# Antibody Fv mutants against the Escherichia coli O157:H7 protein bdm homolog

Target, the protein bdm homolog: MFTYYQAENSTAEPALVNAIEQGLRAEHGVVTEDDILMELTKWVEASDNDILSDIYQQTINYVVSGQHPTL

Starting Fv, numbered sequentially along each chain: VH: QVQLQQSGPRLVRPSQTLSLTCAISGDSVTNSGVLWSWIRQSPSRGLEWLGRTQYKSKWRNKYAVSVESRITVNPDTSRNQFTLQLNSVTPEDTALYYCARMIIEPRSDDDFNYWGQGTLVTVSS VL: QSALTQPASVSGSPGQSITISCTGTSSDKGLMLGVHWYQQHPDKAPKVLLYEVSKRASGVSSRFSGSKSGNTASLTISGLQAEDQADYHCQSYDSNLYTVFGGGTKLTVL

In silico complex, binder last:
Amino acid sequence: MFTYYQAENSTAEPALVNAIEQGLRAEHGVVTEDDILMELTKWVEASDNDILSDIYQQTINYVVSGQHPTL
Amino acid sequence: QVQLQQSGPRLVRPSQTLSLTCAISGDSVTNSGVLWSWIRQSPSRGLEWLGRTQYKSKWRNKYAVSVESRITVNPDTSRNQFTLQLNSVTPEDTALYYCARMIIEPRSDDDFNYWGQGTLVTVSS
Amino acid sequence: QSALTQPASVSGSPGQSITISCTGTSSDKGLMLGVHWYQQHPDKAPKVLLYEVSKRASGVSSRFSGSKSGNTASLTISGLQAEDQADYHCQSYDSNLYTVFGGGTKLTVL
Repeated sequence: MFTYYQAENSTAEPALVNAIEQGLRAEHGVVTEDDILMELTKWVEASDNDILSDIYQQTINYVVSGQHPTL
Repeated sequence: QVQLQQSGPRLVRPSQTLSLTCAISGDSVTNSGVLWSWIRQSPSRGLEWLGRTQYKSKWRNKYAVSVESRITVNPDTSRNQFTLQLNSVTPEDTALYYCARMIIEPRSDDDFNYWGQGTLVTVSS
Repeated sequence: QSALTQPASVSGSPGQSITISCTGTSSDKGLMLGVHWYQQHPDKAPKVLLYEVSKRASGVSSRFSGSKSGNTASLTISGLQAEDQADYHCQSYDSNLYTVFGGGTKLTVL
């Protein structure tokens, strides 16, 4: 049975943020928290999959809450 | 060139439903990159986003919390337009209403947010 | 009260530079996602000037520039001209991707 993603007990948010950061750093060099948040926002807009959109939204909430290590 | 043409009544009585139409030319209401939006403007509240519809494999709506119990935004693909319905209006709903073509991620110098011409709607006995 | 705070009015003389601020609360980092700026002349719909903080819309003079520092975005207009007299609105998204507008700023060119 496919289980819906849970933000509080998941390691997906740090991994997703790190993947986005690595991609943006490779393209632009310097990456800010705002860059990561704007990329996630674009992913929510582009997705037609409600499960993925929820994951992206939960990742936004994770970053905004200050839970991700800075830098 | 994208143009948004509004139509609808300018006077609505309290407790009735406000209904406005936004006809689209130069783009399709099914363009998935677009948030087809309604915004209103009043001297006391400034610009106030009401809600929007977007086609992404199916129609997806978001409404401002302040009006979510009373608002519906309906696309019409056959006429390439979208409508605003706001139920149970009061005089506080008196405003200049705009439809707008909005995008979270605008591409280059091409198409940006286009707005309709505006419709001043008065809610009064 | 608006989630984005703008000064109600600013003024300047032709040729001067002015700055209009747009500030979200410091406790809502998601509030300032992708700040846009609109110019609105009397009896006309708003028109986008800047999007995503500092990118100019097509046909917009380089006299208009934007920046963001912390929870405050700024629109700067250099070389003020009479035609710049208008209302200016900032727009962003909150962390739930709901659209929010500032209260608007009336620019008077003296």

Every structure and binding outcome described here was predicted by computation, and none was measured.

## Aspartate in place of VH Glu105, tyrosine in place of VL Asn96

VH Glu105 lay against target Lys42, and VL Asn96 grazed target Gln57 and Asn61. The pair is best read as neutral for predicted binding, so the starting design remained the running best. Asp105 formed a salt bridge with Lys42 and Tyr96 met Asn61, but repulsion between Asp105 and target Glu45 may have offset these gains.

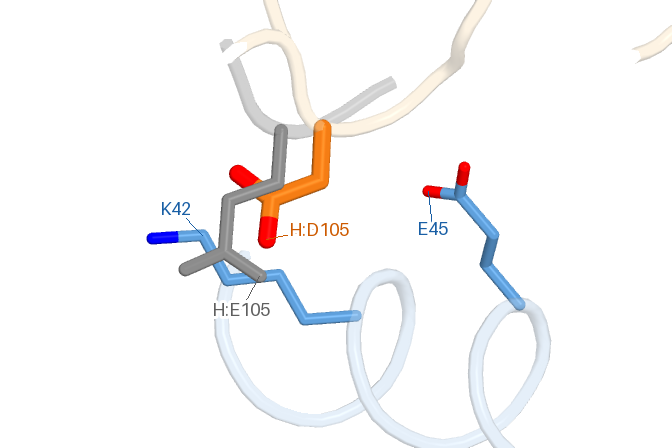
Aspartate (orange) in place of VH Glu105 (gray), with target Lys42 and Glu45 (blue). Dashes in these pictures mark polar contacts in a single prediction; a bond that most other predictions lack is treated as absent in the text.

## Phenylalanine in place of VL Lys29, tryptophan in place of VL Leu97

VL Lys29 paired with target Glu33, while VL Leu97 rested on target Thr41 and Val44. These mutations seemed to hurt predicted binding and were dropped. No reliable pose emerged, so contacts could not explain the loss.

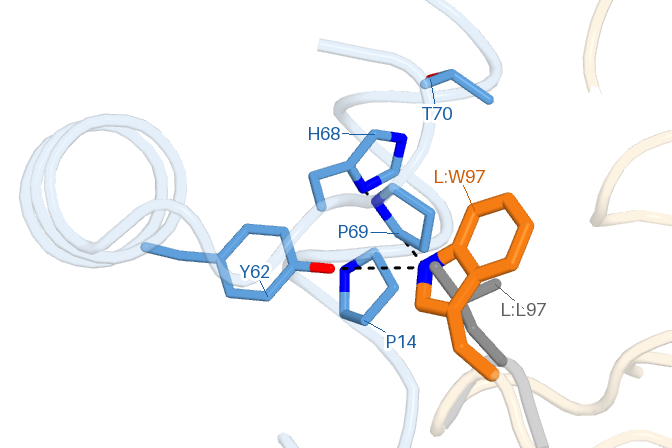
Tryptophan in place of VL Leu97, with the old binder overlaid on the new pose, near target Pro14, Tyr62 and His68.

## Arginine in place of VH Gly33, tyrosine in place of VH Lys56

VH Gly33 had no stable contact, whereas VH Lys56 hydrogen-bonded to the backbone of target Val44, Glu45 and Ser47. Modelled with the target, this mutant was seemingly a weaker binder and was set aside. Its placement was too uncertain to implicate either mutation.

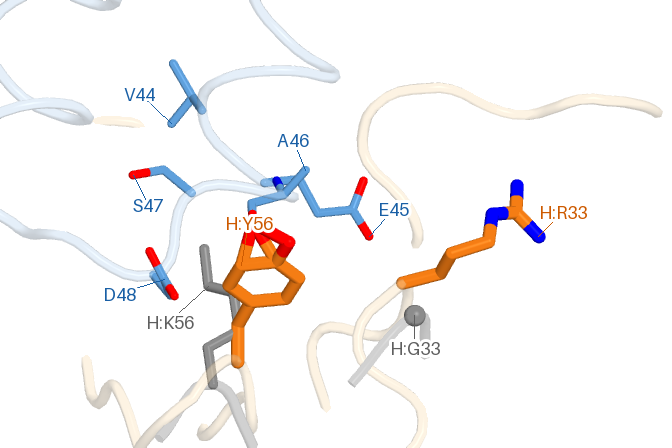
Arginine and tyrosine in place of VH Gly33 and Lys56, with target Val44 through Asp48.

## Tryptophan in place of VH Glu105 and VL Gly30, histidine in place of VL Ser95

VH Glu105 contacted target Lys42, VL Gly30 brushed target Val64, and the VL Ser95 backbone hydrogen-bonded to target Gln57. Given these mutations, the model expected diminished binding, and none was kept. The complex could not be placed with confidence, perhaps because of the added bulk.

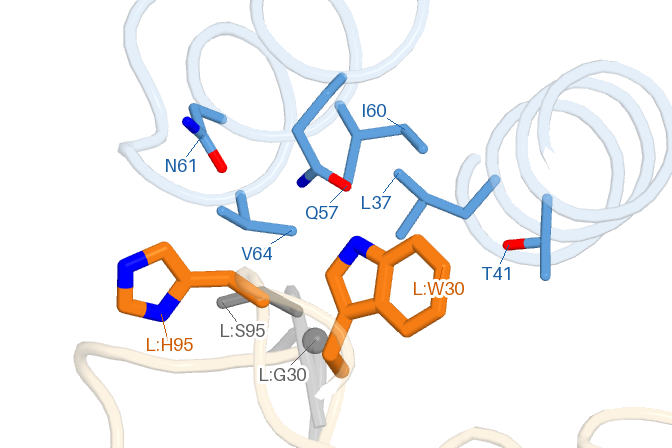
Tryptophan and histidine in place of VL Gly30 and Ser95, with target Leu37, Gln57 and Val64.

## Arginine in place of VH Gln54, phenylalanine in place of VL Leu33, leucine in place of VL Gly34

VL Leu33 sat on target Leu37, while VH Gln54 and VL Gly34 only skimmed target Glu45 and Met38, respectively. The set amounted to a predicted upgrade and became the running best. Arg54 formed a salt bridge with Glu45, Phe33 spread across target Asp34, Leu37 and Met38, and Leu34 made only marginal contact. Charge pairing and broader coverage of the helix may both have helped.

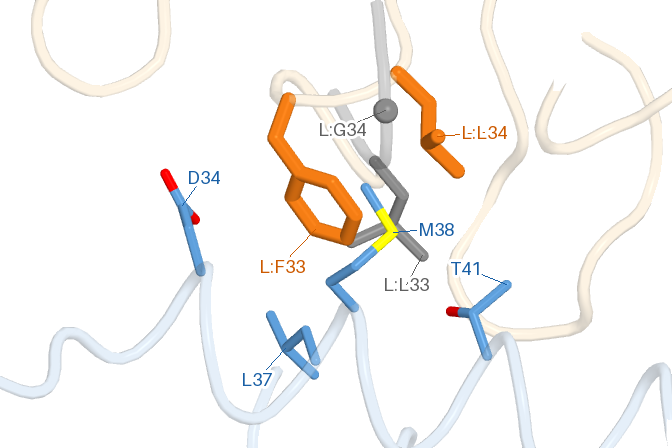
Phenylalanine and leucine in place of VL Leu33 and Gly34, with target Asp34, Leu37, Met38 and Thr41.

## Lysine in place of VH Glu105 and VL Tyr93

VH Glu105 now touched target Met38 and paired with target Lys42, while VL Tyr93 had no steady partner. The two lysines appeared to harm computed binding, and the mutant was discarded. Lys105 formed a salt bridge with target Glu39, and Lys93 with target Glu45. A positive charge beside Lys42 may have outweighed both.

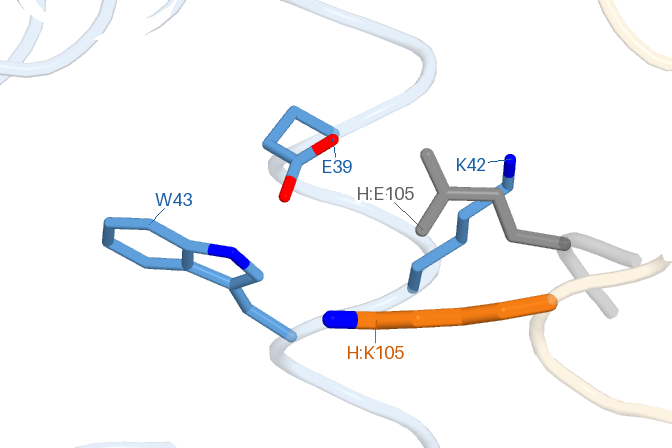
Lysine in place of VH Glu105, with the old binder overlaid on the new pose, near target Glu39, Lys42 and Trp43.

## Lysine in place of VH Pro106 and VL Tyr93

Neither original residue contacted the target consistently. In the modelled complex, this mutant was seemingly a stronger binder, and it became the running best. Lys93 again paired with target Glu45, as did VH Arg52, while VH Arg54 lost that salt bridge. Lys106 found no stable partner, making Lys93 the likelier contributor, although it was not tested alone here.

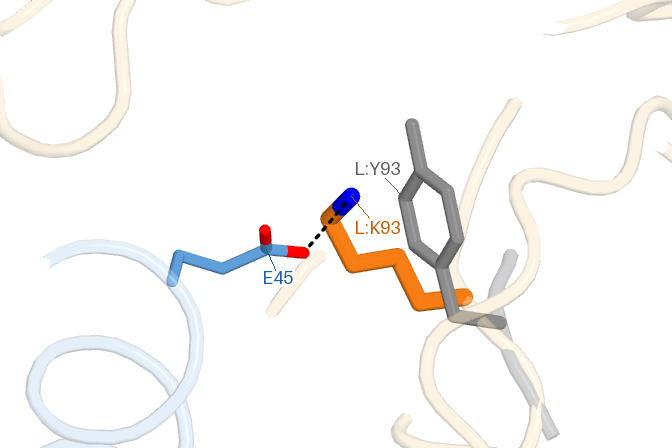
Lysine in place of VL Tyr93, with target Glu45.

## Phenylalanine in place of VH Glu105, serine in place of VL Asn96

VH Glu105 held its salt bridge to target Lys42, and VL Asn96 lightly touched target Gln57 and Asn61. With these mutations, the model expected greatly diminished binding, and the running best stood. Phe105 lay against target Lys42 and Glu45 without complementing either charge, and Ser96 grazed Gln57. Losing the acidic side chain plausibly contributed.

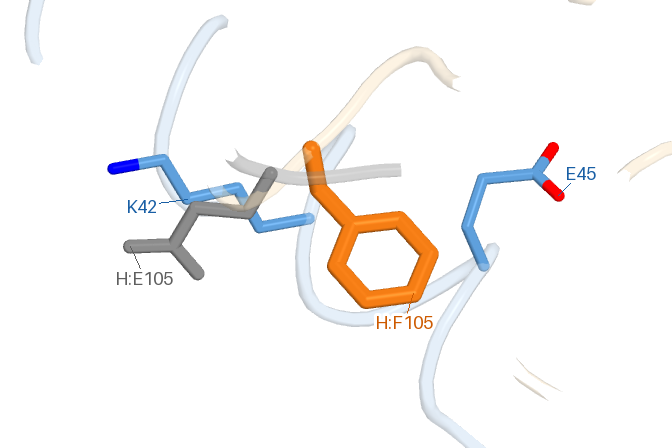
Phenylalanine in place of VH Glu105, with target Lys42 and Glu45.

## Tyrosine in place of VH Leu35

VH Leu35 made only glancing contact with target Glu45. This mutation counted as an upgrade to predicted binding and was carried forward. Tyr35 likewise scarcely reached Glu45. Elsewhere, VH Ser57 regained a hydrogen bond to target Asp48 and VH Arg52 lost its salt bridge, so the contacts did not clearly explain the gain.

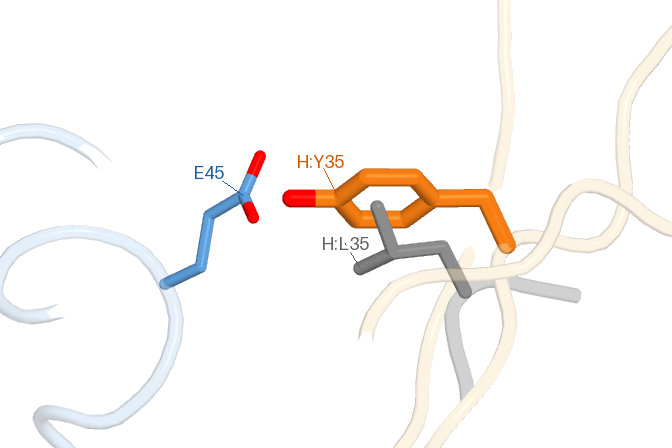
Tyrosine in place of VH Leu35, with target Glu45.

## Serine in place of VL Leu97

VL Leu97 nestled against target Thr41, Val44 and Ile60. The mutation seemed to hurt predicted binding severely and was rejected. Ser97 hydrogen-bonded to target Gln57 but gave up the packing, suggesting that a polar contact could not substitute for covering this largely hydrophobic patch.

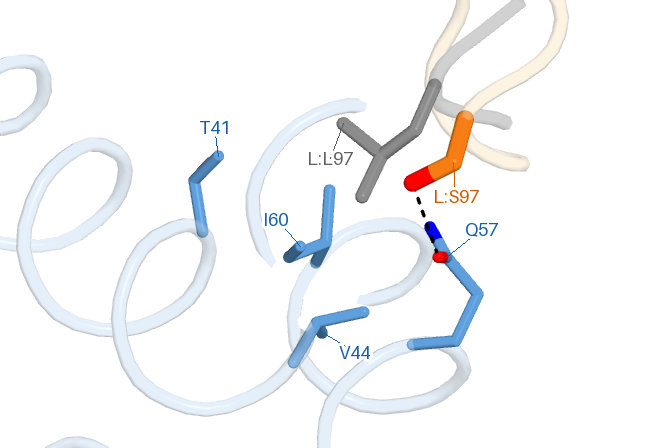
Serine in place of VL Leu97, with target Thr41, Val44, Gln57 and Ile60.

## Leucine in place of VH Tyr35, glutamine in place of VH Arg54, alanine in place of VL Ser95

VH Tyr35 brushed target Glu45, VH Arg54 hydrogen-bonded to that residue's backbone, and VL Ser95 contacted target Gln57 and Val64. Once modelled, the mutant was seemingly no different as a binder and was not adopted. Each replacement preserved these contacts, and VH Lys56 gained hydrogen bonds to the target backbone. Tyr35 and Arg54 thus appeared dispensable in this combination.

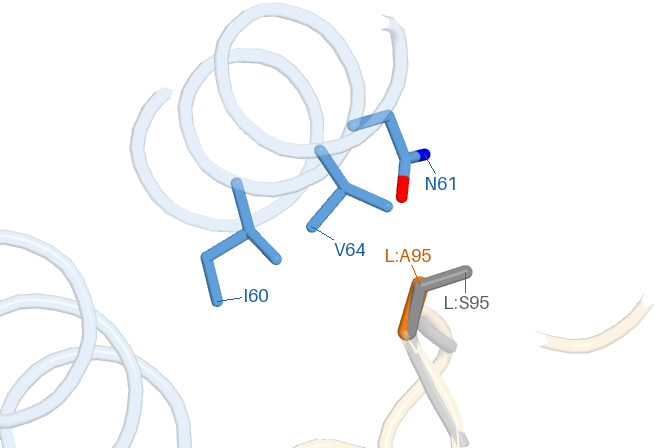
Alanine in place of VL Ser95, with target Ile60, Asn61 and Val64.

## Aspartate in place of VL Leu31, methionine in place of VL Ser95

VL Leu31 skimmed target Leu37, Thr41 and Val64, while VL Ser95 met target Gln57 and Val64. Given this pair, the model expected much weaker binding, and neither was retained. Asp31 had no steady contact, Met95 leaned on target Asn61 instead of Val64, and VL Phe33 lost target Asp34 and Met38. Charge near a nonpolar surface, extra bulk, or both may have disturbed the fit.

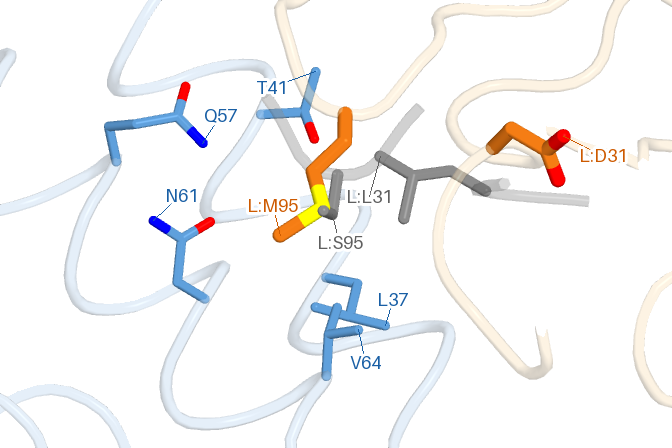
Aspartate and methionine in place of VL Leu31 and Ser95, with target Leu37, Asn61 and Val64.

## Leucine in place of VL Lys93

VL Lys93 formed a salt bridge with target Glu45. Its replacement represented a predicted downgrade, so lysine stayed. Leu93 hardly reached target Thr41 and Glu45, and this single mutation supported the inference that the charge pair mattered.

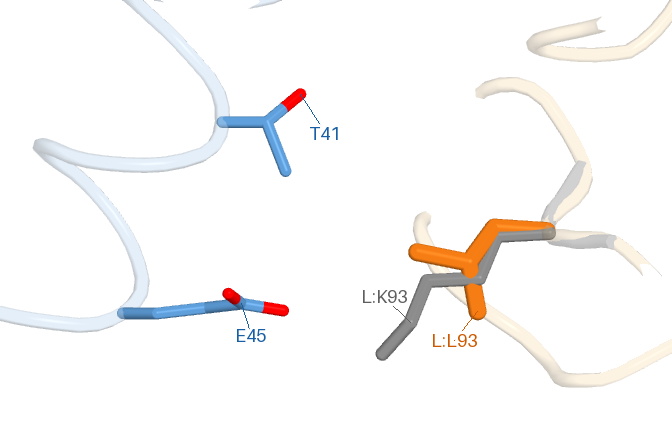
Leucine in place of VL Lys93, with target Thr41 and Glu45.

## Lysine in place of VL Phe33, leucine in place of VL Glu52, histidine in place of VL Lys93

VL Phe33 covered target Asp34, Leu37 and Met38, VL Lys93 paired with target Glu45, and VL Glu52 had no lasting contact. The combination appeared to damage computed binding badly and was dropped. No dependable pose was obtained, though removing both the aromatic packing and the salt bridge was a plausible cause.

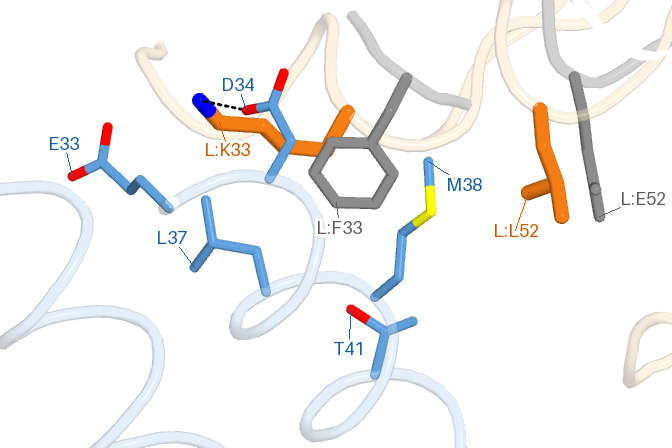
Lysine and leucine in place of VL Phe33 and Glu52, with target Asp34, Leu37 and Met38.

## Glutamine in place of VH Lys56

VH Lys56 by now only rested against target Asp48. The modelled mutant seemed to bind no differently, leaving the running best unchanged. Gln56 kept that contact and hydrogen-bonded to the backbone of target Glu45, Ala46 and Ser47, suggesting that a neutral polar side chain sufficed.

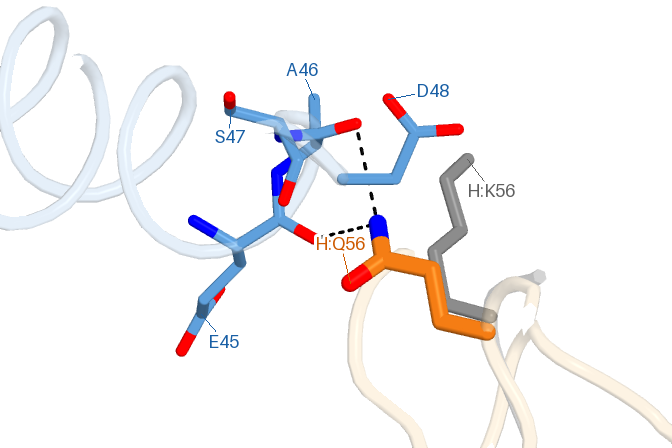
Glutamine in place of VH Lys56, with target Glu45 through Asp48.

## Arginine in place of VH Ser57

VH Ser57 touched and hydrogen-bonded to target Asp48. Given arginine, the model expected essentially unaltered binding, and serine was kept. Arg57 formed a salt bridge with Asp48, probably exchanging one polar interaction for another of similar worth.

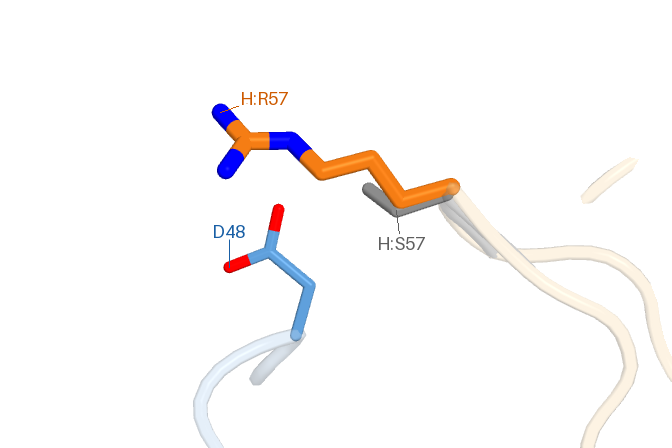
Arginine in place of VH Ser57, with target Asp48.

## Glycine in place of VH Lys58, valine in place of VL Gly30

VH Lys58 paired with target Asp50, while VL Gly30 had no stable contact. The pair can be regarded as neutral for predicted binding and was not carried forward. Neither new residue engaged the target steadily. The lost salt bridge may have been redundant, since VH Arg60 also paired with Asp50.

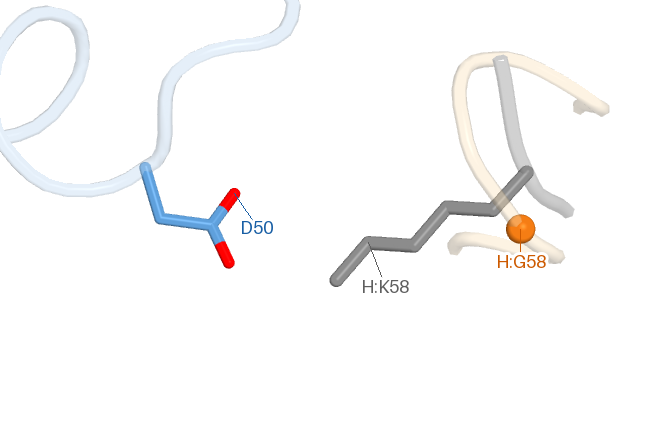
Glycine in place of VH Lys58, with target Asp50.

## Isoleucine in place of VL Phe33, leucine in place of VL Lys93, alanine in place of VL Ser95

VL Phe33 spanned target Asp34, Leu37 and Met38, VL Lys93 paired with target Glu45, and VL Ser95 met target Gln57 and Val64. These mutations seemed to hurt predicted binding greatly and were rejected. Ile33 reached only target Leu37 and Thr41, Leu93 lost the salt bridge, and Ala95 preserved serine's contacts. The drop exceeded that with Leu93 alone and Ala95 had been tolerated, so losing the ring probably added to it.

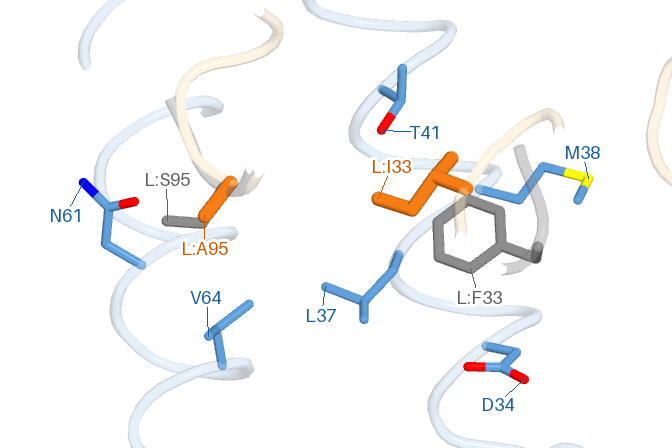
Isoleucine and alanine in place of VL Phe33 and Ser95, with target Asp34, Leu37, Met38 and Val64.

## The final design and what the target favored

The best design arose with tyrosine in place of VH Leu35. It also carried VH Arg54 and Lys106 and VL Phe33, Leu34 and Lys93. Its predicted binding was far better than that of the starting design, and its interface was modelled with moderate confidence.

Final design: VH: QVQLQQSGPRLVRPSQTLSLTCAISGDSVTNSGVYWSWIRQSPSRGLEWLGRTRYKSKWRNKYAVSVESRITVNPDTSRNQFTLQLNSVTPEDTALYYCARMIIEKRSDDDFNYWGQGTLVTVSS VL: QSALTQPASVSGSPGQSITISCTGTSSDKGLMFLVHWYQQHPDKAPKVLLYEVSKRASGVSSRFSGSKSGNTASLTISGLQAEDQADYHCQSKDSNLYTVFGGGTKLTVL

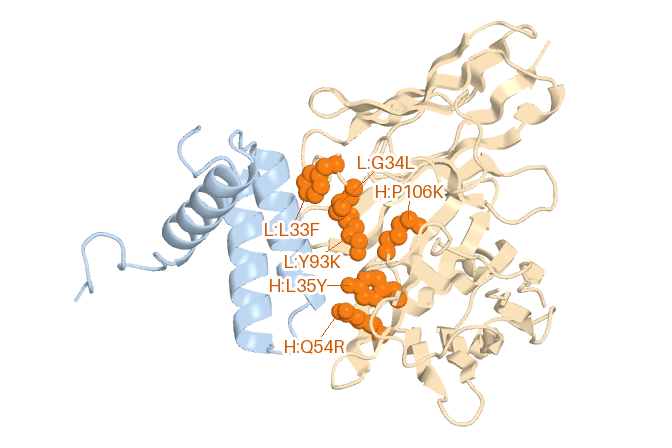
The final complex, with the target pale blue, the binder pale orange and side chains that differ from the start as orange spheres.

The predictions chiefly favored three VL side chains against the target's helices: an aromatic ring at position 33 over Asp34, Leu37 and Met38, leucine at 97 on Thr41, Val44 and Ile60, and a positive charge at 93 facing Glu45. Combined mutations suggested, less firmly, keeping VL 95 small, VL 31 nonpolar and VH 105 acidic, although Glu105 made no steady contact in the final model.

Around target Asp48 and Asp50, the models paired polar and basic VH residues, including Arg60, with the acidic surface, but tolerated the mutations tried at VH 56, 57 and 58 apart from the pair containing Tyr56. The predictions most directly disfavored a small polar residue at VL 97 and loss of the charge at VL 93. Combinations that removed VL Phe33 or put tryptophan at VL 97 also weakened predicted binding.